Mutating an antibody Fv against a Streptomycetaceae PIN domain protein

The target is a PIN domain-containing protein from Streptomycetaceae, and the sequence here may be just one domain of it. Its site combines hydrophobic patches on helices and strands with glycine-rich loops.

Target sequence: MIILDTSAVTALASGHKALNALAVNVTASGDRLLVPALCLAQAEADHSGASRAVLGYPCTEVEPLGQIDAPAVGTMFRDGYGGIDTCHALYTALRRTGTGGMPILLTDDENRYPPGILAIGIDTPGMLGFH

Starting Fv: VH: QVQLQQSGAELVKPGASVKLSCKASGYISMTDSYYWVKQRPGQGLEWIGEILLFLNIINFNEKFKSKATLTVDKSSSTAYMQLSSLTSEDSAVYYCTRTNDEVYWGQGTLVTVSA VL: DIQMTQSPASLSVSVGETVTITCRASENIIILLAWYQQKQGKSPQLLVYAASFLADGVPSRFSGSGSGTQYSLKINSLQSEDFGSYYCQHHDYKSSTFGGGTKLEIK

Computed backbone of the complex, before any changes:
């Protein structure tokens, strides 16, 4: 699965070409673009209409923040893992890591995340190969 | 449910090479990964290495870096591991795994290295 | 490379007892840790992922916990079908390491 942090959500909503091509390929392969709820909320707060634009893609799915996840995200925020939207993205990646599975987290800044997370910059040269 | 079918048991001589296969049922996703695990009789699990299909990233356990070669044929949905310069220490069951949202294990392939 | 120290190497216990198996990582792995059960002659089966989440179909008598460098698998009210070998695994995008394993024998 592929996770979009706030920066990737905003970029997709603004017509980022590589992410638009990725969304087409993800739809065709039956995969998903997972959007953490707090990243979606922050993107909408930053840019009115961003959530509608992103959720218009058929492959997008919102990762909710439920009873178990909310305290965990709050703890990560208290422990300094970044903004609370970043913490929801990080928590989503950690929670969904299976053995051998590695969620791919798309972001404008790979250094936002710990080294054990597969975080890939949205302007990484290989991204154009997904169309 | 996705299933992994591994190739049959191998009986090989020291110094030879062997190529093990792992065929996935269904479509390979761009977000799939495959890794391989060694288990000698009566012993624990050792991770060998993996291929992450997103950007074709390949990582190895340093112990196996010169021993194993990993490839994937997307058109046949088949992952491969070649083991080179075989010794008796390479006699083991070898498992493949495929992961995306869930982890799936193959049934294992027994490799026996005998003079 | 991250090293995983799993203990104990073996246990002999009775049905109905509570068992705890531990793994220590050589550095902070956050919660990038899984627990596997392996029955003799079978492929490993996932019990717990991300330190504390049960895989589908795993009985609630199994639980995982821990963070940082210290992790545990607990089995409450051990059943006869729980015997076998148990392994922790750390896996990130660069590498993976299994613990040495714990052989659980039922008296």
């Amino acid at each position: 699965m592929i996770i979009l942090d706030t920066s990737a959500v905003t970029a997709l909503a603004s017509g980022h070409k590589a992410l638009n091509a990725l969304a087409v390929n993800v739809t065709a392969s039956g995969d998903r673009l997972l959007v953490p709820a707090l990243c979606l909320a922050q993107a909408e707060a930053d840019h009115s209409g961003a959530s509608r634009a992103v959720l218009g893609y058929p492959c997008t799915e919102v990762e909710p923040l439920g009873q178990i996840d909310a305290p965990a995200v709050g703890t990560m925020f208290r422990d300094g893992y970044g903004g609370i939207d970043t913490c929801h993205a990080l928590y989503t990646a950690l929670r969904r890591t299976g053995t051998g599975g590695m969620p791919i987290l798309l972001t404008d800044d790979e250094n936002r995340y710990p080294p054990g997370i597969l975080a890939i910059g949205i302007d990484t040269p290989g991204m154009l190969g997904f169309h | 449910q996705v299933q992994l079918q591994q190739s049959g048991a191998e009986l090989v001589k020291p110094g030879a090479s062997v190529k093990l296969s792992c065929k996935a049922s269904g479509y390979i996703s761009m977000t799939d990964s495959y890794y391989w695990v060694k288990q000698r009789p009566g012993q624990g699990l050792e991770w060998i290495g993996e291929i992450l299909l997103f950007l074709n990233i390949i990582n190895f356990n340093e112990k196996f870096k010169s021993k194993a070669t990993l490839t994937v044929d997307k058109s046949s949905s088949t992952a491969y591991m070649q083991l080179s310069s075989l010794t008796s220490e390479d006699s083991a069951v070898y498992y493949c795994t495929r992961t995306n949202d869930e982890v799936y294990w193959g049934q294992g392939t027994l490799v026996t290295v005998s003079a | 490379d991250i090293q995983m120290t799993q203990s104990p190497a073996s246990l002999s216990v009775s049905v109905g007892e509570t068992v705890t198996i531990t793994c220590r990582a050589s550095e902070n792995i956050i919660i990038l840790l899984a627990w596997y059960q392996q029955k003799q002659g079978k492929s490993p089966q996932l019990l717990v992922y991300a330190a504390s989440f049960l895989a589908d179909g795993v009985p609630s008598r199994f639980s995982g916990s821990g963070s940082g460098t210290q992790y545990s698998l607990k089995i409450n009210s051990l059943q006869s079908e729980d015997f076998g070998s148990y392994y922790c695994q750390h896996h990130d995008y660069k590498s993976s390491t299994f613990g040495g394993g714990t052989k659980l024998e039922i008296k």

All structures and binding effects here are computed predictions, not lab measurements. Numbering runs sequentially along each chain rather than following an antibody scheme. Binder residues are marked VH or VL, and unmarked residues are the target's.

At the start, VH CDR-H1 lies against I2, L22, V26 and D31, CDR-H2 covers I104 and I120, and CDR-H3 meets the T97–M102 loop. VL covers L94, R95 and the P114–L118 loop. Each design is compared with the baseline, the best design so far.

VL H91→N, in CDR-L3, scores about level with the starting design. The histidine only grazes the T97–M102 loop, and the smaller asparagine brushes less of it, so there is probably little to lose. The baseline stays.

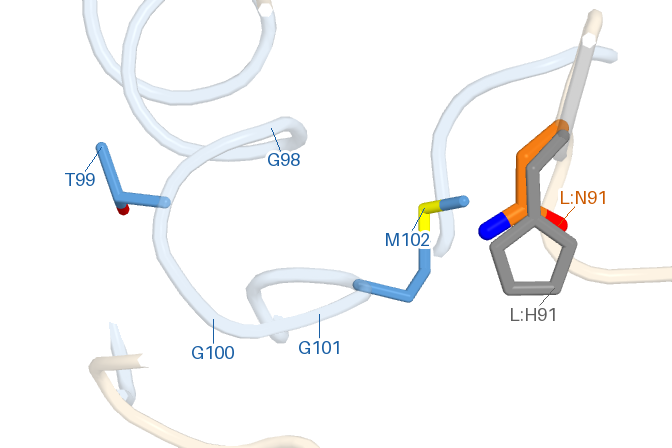
VL H91→N beside target residues G98 to M102, with the old side chain gray, the new one orange and the target blue. Throughout, dashed lines are the polar contacts of just the one model drawn; some don't hold up in repeat predictions, and the text doesn't count them.

VH V103→D, in CDR-H3, also makes no real difference and is not kept. Valine packs against T99, whereas aspartate merely skims G100. Elsewhere, VH T31 gains a hydrogen bond to D31 and VH L55 leaves I120. The valine's contact looks dispensable.

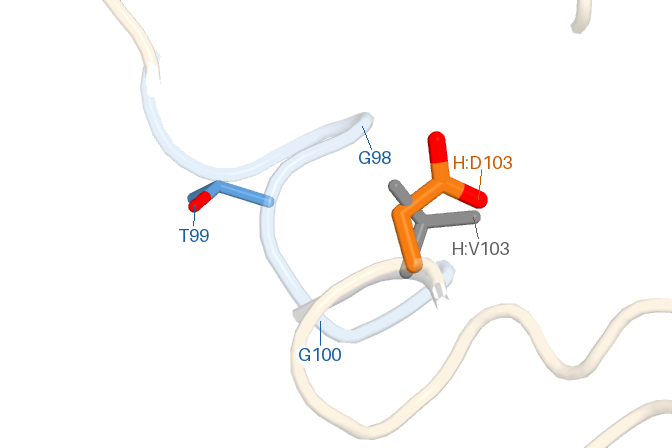
VH V103→D near target G98, T99 and G100.

With VL L32→R, in CDR-L1, the Fv is predicted to bind more tightly. Leucine rests on L94, T97 and G116. Arginine keeps the L94 and T97 packing and adds a hydrogen bond to the P115 backbone, while VL Y93 gains a backbone hydrogen bond with G116. Arginine likely suits this spot because its aliphatic stem can stand in for leucine while its tip reaches a loop carbonyl. This becomes the baseline.

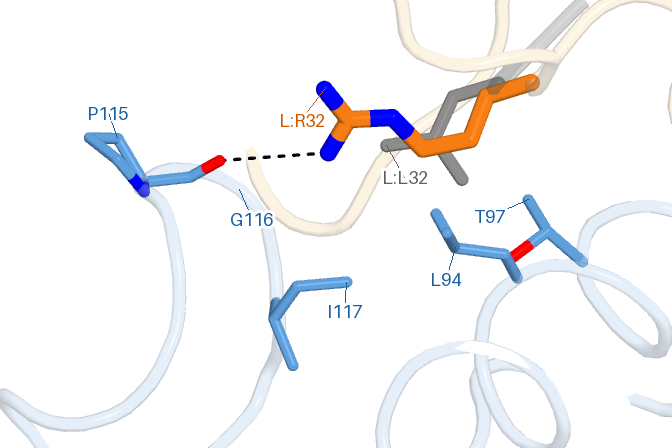
VL L32→R among target L94, T97, P115, G116 and I117.

A design combining VH M30→T, VH T31→Y, VL R32→W and VL H91→I scores far below the baseline. In CDR-H1, the short threonine gives up methionine's packing on V26. The tyrosine next door reaches L22 and V26 but loses I104 and a hydrogen bond to the M1 backbone. In VL, tryptophan loses the P115 bond, and isoleucine touches M102 as histidine does. This design alone cannot apportion the loss, and it is dropped.

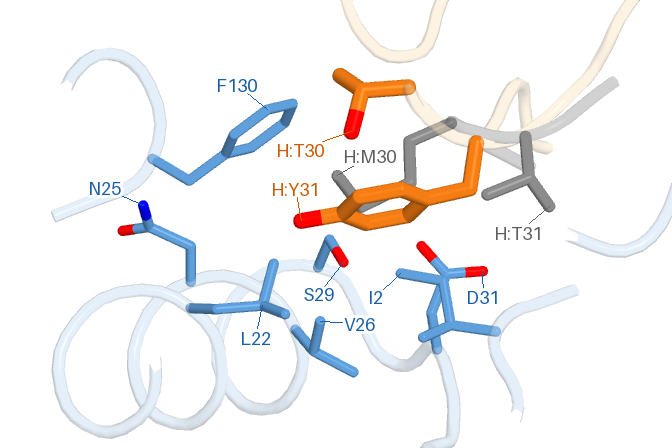
VH T31→Y and VH M30→T with target I2, L22, V26 and D31.

VL R32→W on its own is predicted to bind much more weakly. Tryptophan keeps L94 and T97 and adds M102, G116 and I117, but the P115 hydrogen bond is gone. Leucine lacks that bond too, so the rigid ring's bulk may also fit poorly between the loops. This mutation could account for the previous loss by itself, leaving the other three unjudged. Arginine stays.

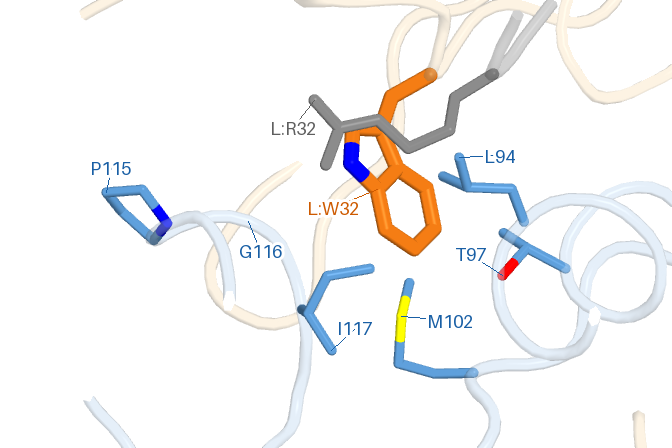
VL R32→W with target L94, T97, M102 and P115 to I117.

For VL Y93→L, in CDR-L3, the prediction is essentially unchanged. Leucine preserves the packing on M102, G116 and L118 and the backbone bond with G116, which suggests the aromatic ring is optional. The baseline keeps tyrosine.

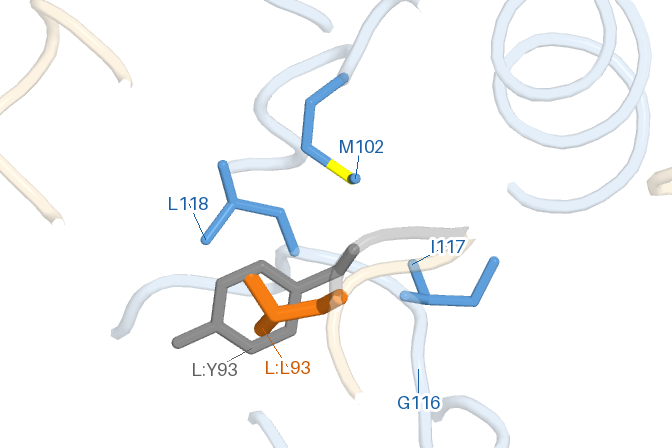
VL Y93→L against target M102, G116, I117 and L118.

VH T99→S, in CDR-H3, scores above the baseline and is carried forward. Threonine only lightly touches G100 and G101, and serine just G101, so the contacts do not explain the gain. Removing the methyl branch might help the loop settle against the target's glycines.

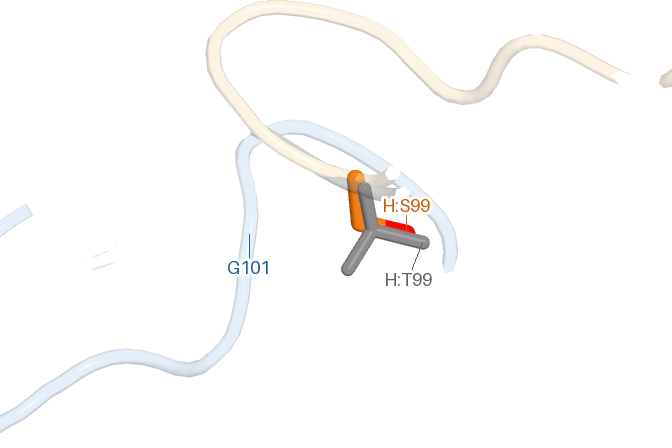
VH T99→S next to target G101.

Together, VH S29→N, VH I57→L, VH D101→E and VL Y49→P are predicted to weaken binding greatly. The longer glutamate packs on M1 and forms a salt bridge with the target's R32. However, asparagine loses serine's hydrogen bond to D31, leucine loses isoleucine's contact with L118, and the framework proline gives up tyrosine's packing on G98 and T99. Backbone bonds to G101 and G116 also disappear. Any of these could matter, and none of the mutations is kept.

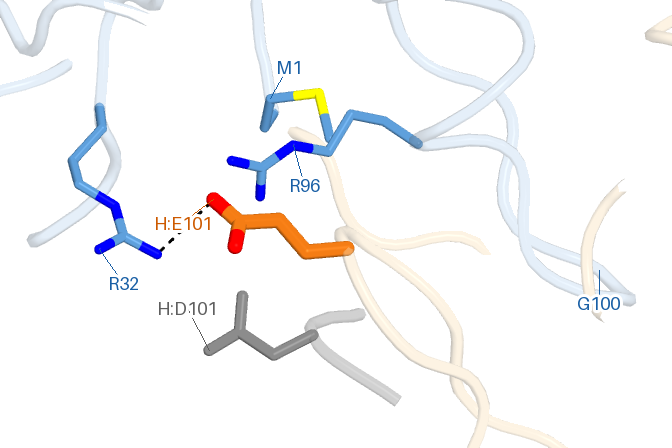
VH D101→E with target M1, R32, R96 and G100.

VH L52→S, in CDR-H2, scores below the baseline and is discarded. Serine still touches M102, but a small polar group is a poorer partner for methionine. Despite some new contacts elsewhere, VH F54 slips off I120, VH L55 leaves M127, and VH N100 loses its backbone bond with G101. A hydrophobic residue here probably helps hold CDR-H2 in place.

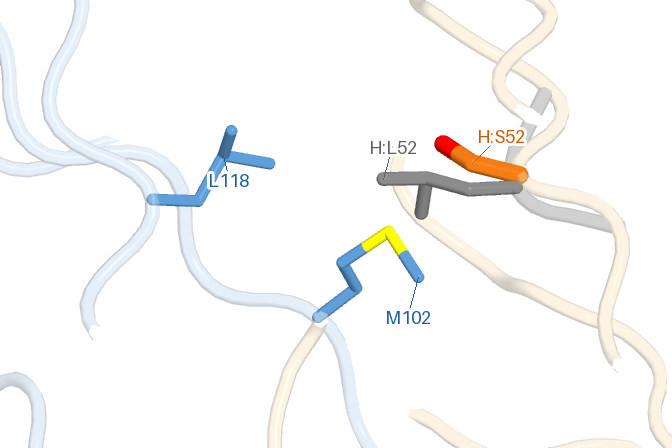
VH L52→S beside target M102 and L118.

VH S99→G comes out about even, so serine remains. Glycine grazes G100 and G101, much as serine grazes G101. With both residues matching each other and serine outscoring threonine, small size seems to matter more than the hydroxyl.

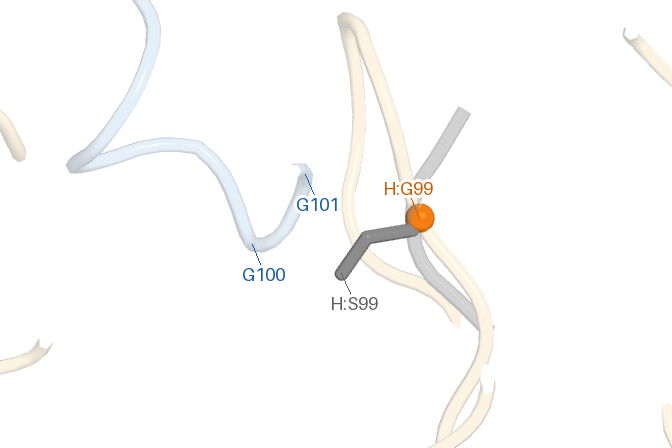
VH S99→G near target G100 and G101.

The combination of VH L52→I, VH E102→R, VH V103→I and VL I30→L is predicted to bind more tightly. VH I52 keeps M102 and adds L118, extending the hydrophobic contact. VH R102 makes a backbone-to-backbone hydrogen bond with T99, which the glutamate barely reaches, although that bond does not use the new charge. VH I103 trades packing on T99 for a light touch on G98, and VL L30 covers Y81, L94 and P114 as before. The unmutated VL R32 now bonds to the G116 backbone. No single mutation can be credited, and all four enter the baseline.

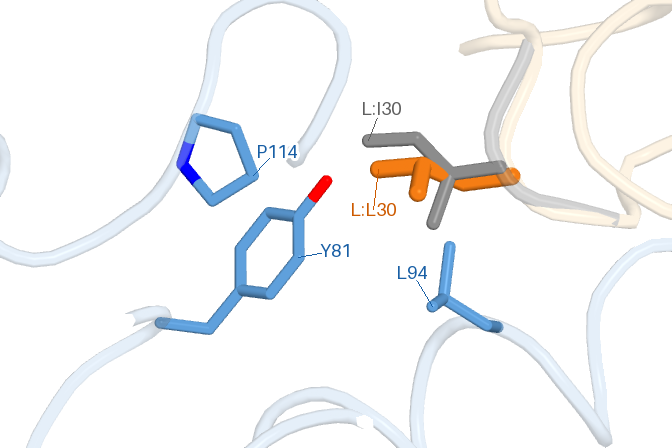
VL I30→L against target Y81, L94 and P114.

VH I57→K, VH N100→D, VL Y49→F and VL Y93→L together score far lower. Lysine loses the L118 packing. Aspartate swaps the backbone bond with G101 for a bond to the M1 backbone and puts a negative charge near D31, where repulsion is plausible. Phenylalanine still packs on T99, while leucine sheds M102 and I117. Since VL Y93→L is neutral alone on an earlier baseline, the two new charges are the likelier suspects, though neither is isolated. The baseline holds.

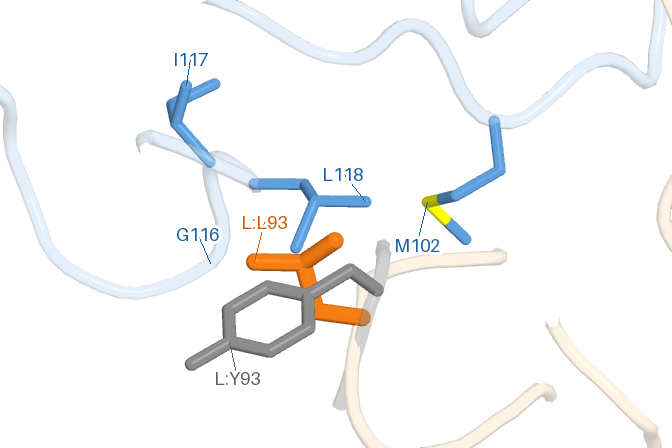
VL Y93→L with target M102, G116, I117 and L118.

Much weaker binding is predicted for VH S99→Y with VL R32→V, VL A50→Y and VL F53→D. Both tyrosines add contacts, VH Y99 on G101 and M102, and VL Y50 on Y91, L94 and G98. In CDR-L2, aspartate forms a salt bridge with R95 but gives up phenylalanine's packing on I68 and R95. Valine cannot make arginine's bond to G116, and VH loses contacts with M102, I104 and L118. The added bulk may push VH out of position, though the cause is not separable. The set is dropped.

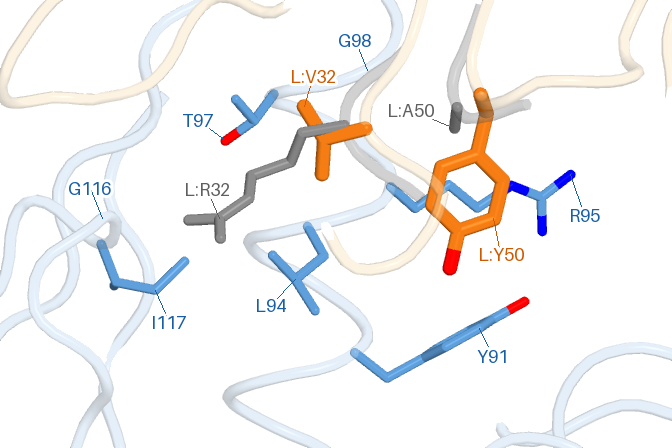
VL R32→V and VL A50→Y with target Y91, L94, R95, T97, G98 and G116.

VL Y93→A scores on a par with the baseline and is not adopted. Even alanine touches M102, G116 and L118, losing only I117 and gaining a backbone bond with G116. As with leucine, this suggests that the position needs little beyond its backbone and the base of its side chain.

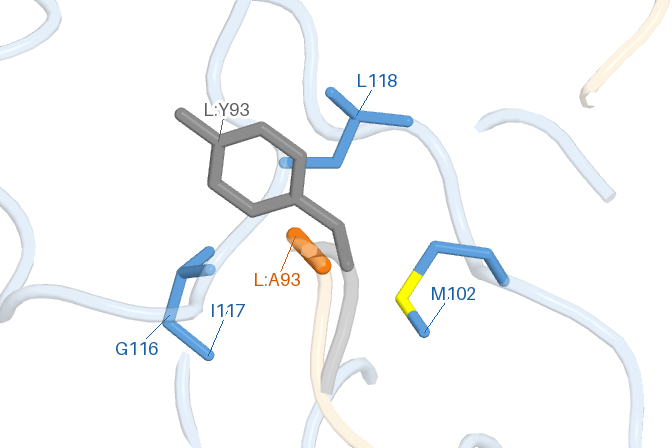
VL Y93→A facing target M102, G116, I117 and L118.

Reverting with VL L30→I leaves predicted binding about the same, and leucine stays. Both isomers pack on Y81, L94 and P114, so either suits this hydrophobic patch. The earlier four-mutation gain therefore probably comes from its VH part.

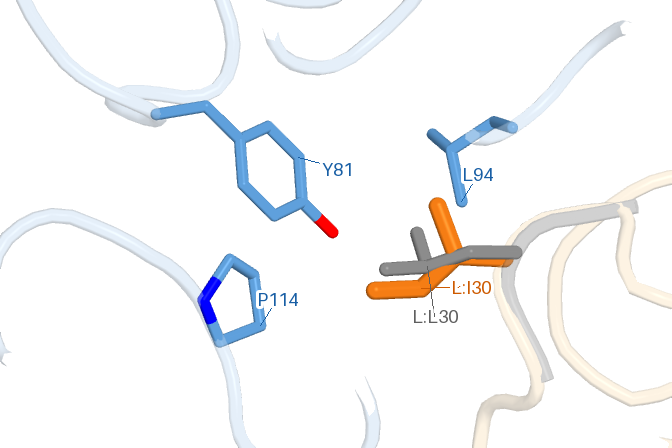
VL L30→I against target Y81, L94 and P114.

A design with VH S99→Y, VL Y49→L, VL D92→Y and VL Y93→K scores far below the baseline. The original residues lie against G101, T99, G116 and the M102/L118 patch, respectively. The variant cannot be placed reliably on the target, so there are no new contacts to explain the loss. It is not kept.

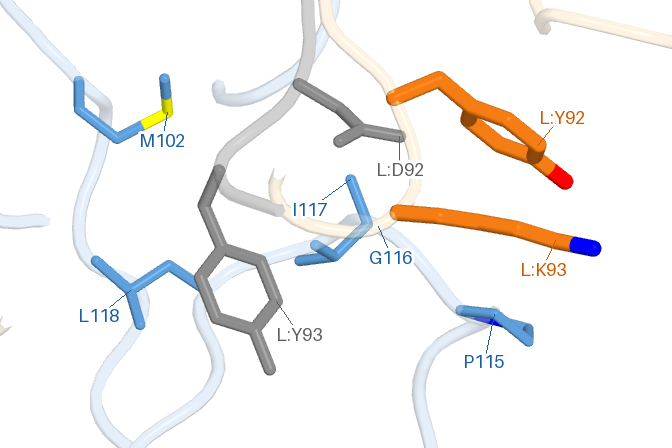
VL Y93→K and VL D92→Y, overlaid on the earlier design's pose, with target M102 and P115 to L118.

The best design overall carries VH L52→I, T99→S, E102→R and V103→I, plus VL I30→L and L32→R. It scores far above the start, and its interface is modelled with confidence.

Final Fv: VH: QVQLQQSGAELVKPGASVKLSCKASGYISMTDSYYWVKQRPGQGLEWIGEIILFLNIINFNEKFKSKATLTVDKSSSTAYMQLSSLTSEDSAVYYCTRSNDRIYWGQGTLVTVSA VL: DIQMTQSPASLSVSVGETVTITCRASENILIRLAWYQQKQGKSPQLLVYAASFLADGVPSRFSGSGSGTQYSLKINSLQSEDFGSYYCQHHDYKSSTFGGGTKLEIK

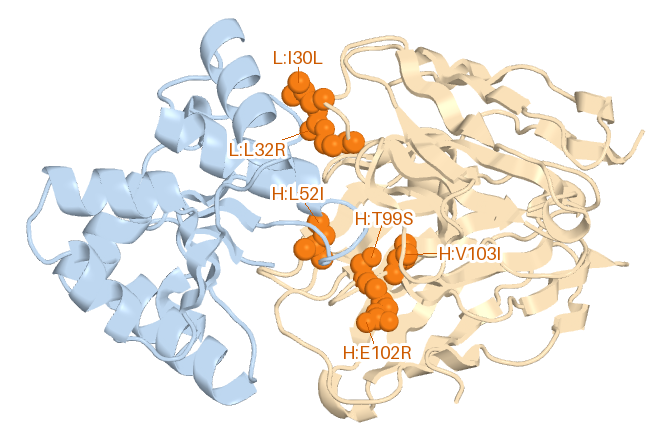
The final complex, with the target pale blue, the binder pale orange and side chains that differ from the start as orange spheres.

The predictions favor a binder that covers this target's hydrophobic patches and hydrogen bonds to its loop backbones. The clearest preferences are arginine at VL 32, lying across L94 and T97 to reach the P115–G116 backbone, serine or glycine at VH 99 beside G101, and an aliphatic residue at VH 52 against M102. VL 30 takes leucine or isoleucine, while VL 93 accepts tyrosine, leucine or alanine.

Judging from modelled contacts rather than single mutations, hydrophobic side chains also belong at VH 30 on V26, VH 54 and 55 around I120 and F130, VH 57 on L118, and VL 53 on I68 and R95. VL Y49 packs on T99, VH S29 bonds to D31, and VH N100 and R102 pair with the target's backbone at G101 and T99.

The predictions argue against tryptophan at VL 32 and serine at VH 52. Tyrosine at VH 99, aspartate at VH 100 and replacements for VH I57 appear only in low-scoring combinations, so they are suspect rather than proven harmful. Extra packing or a new salt bridge does not by itself signal tighter predicted binding, especially when it comes at the cost of existing hydrophobic contacts and backbone bonds.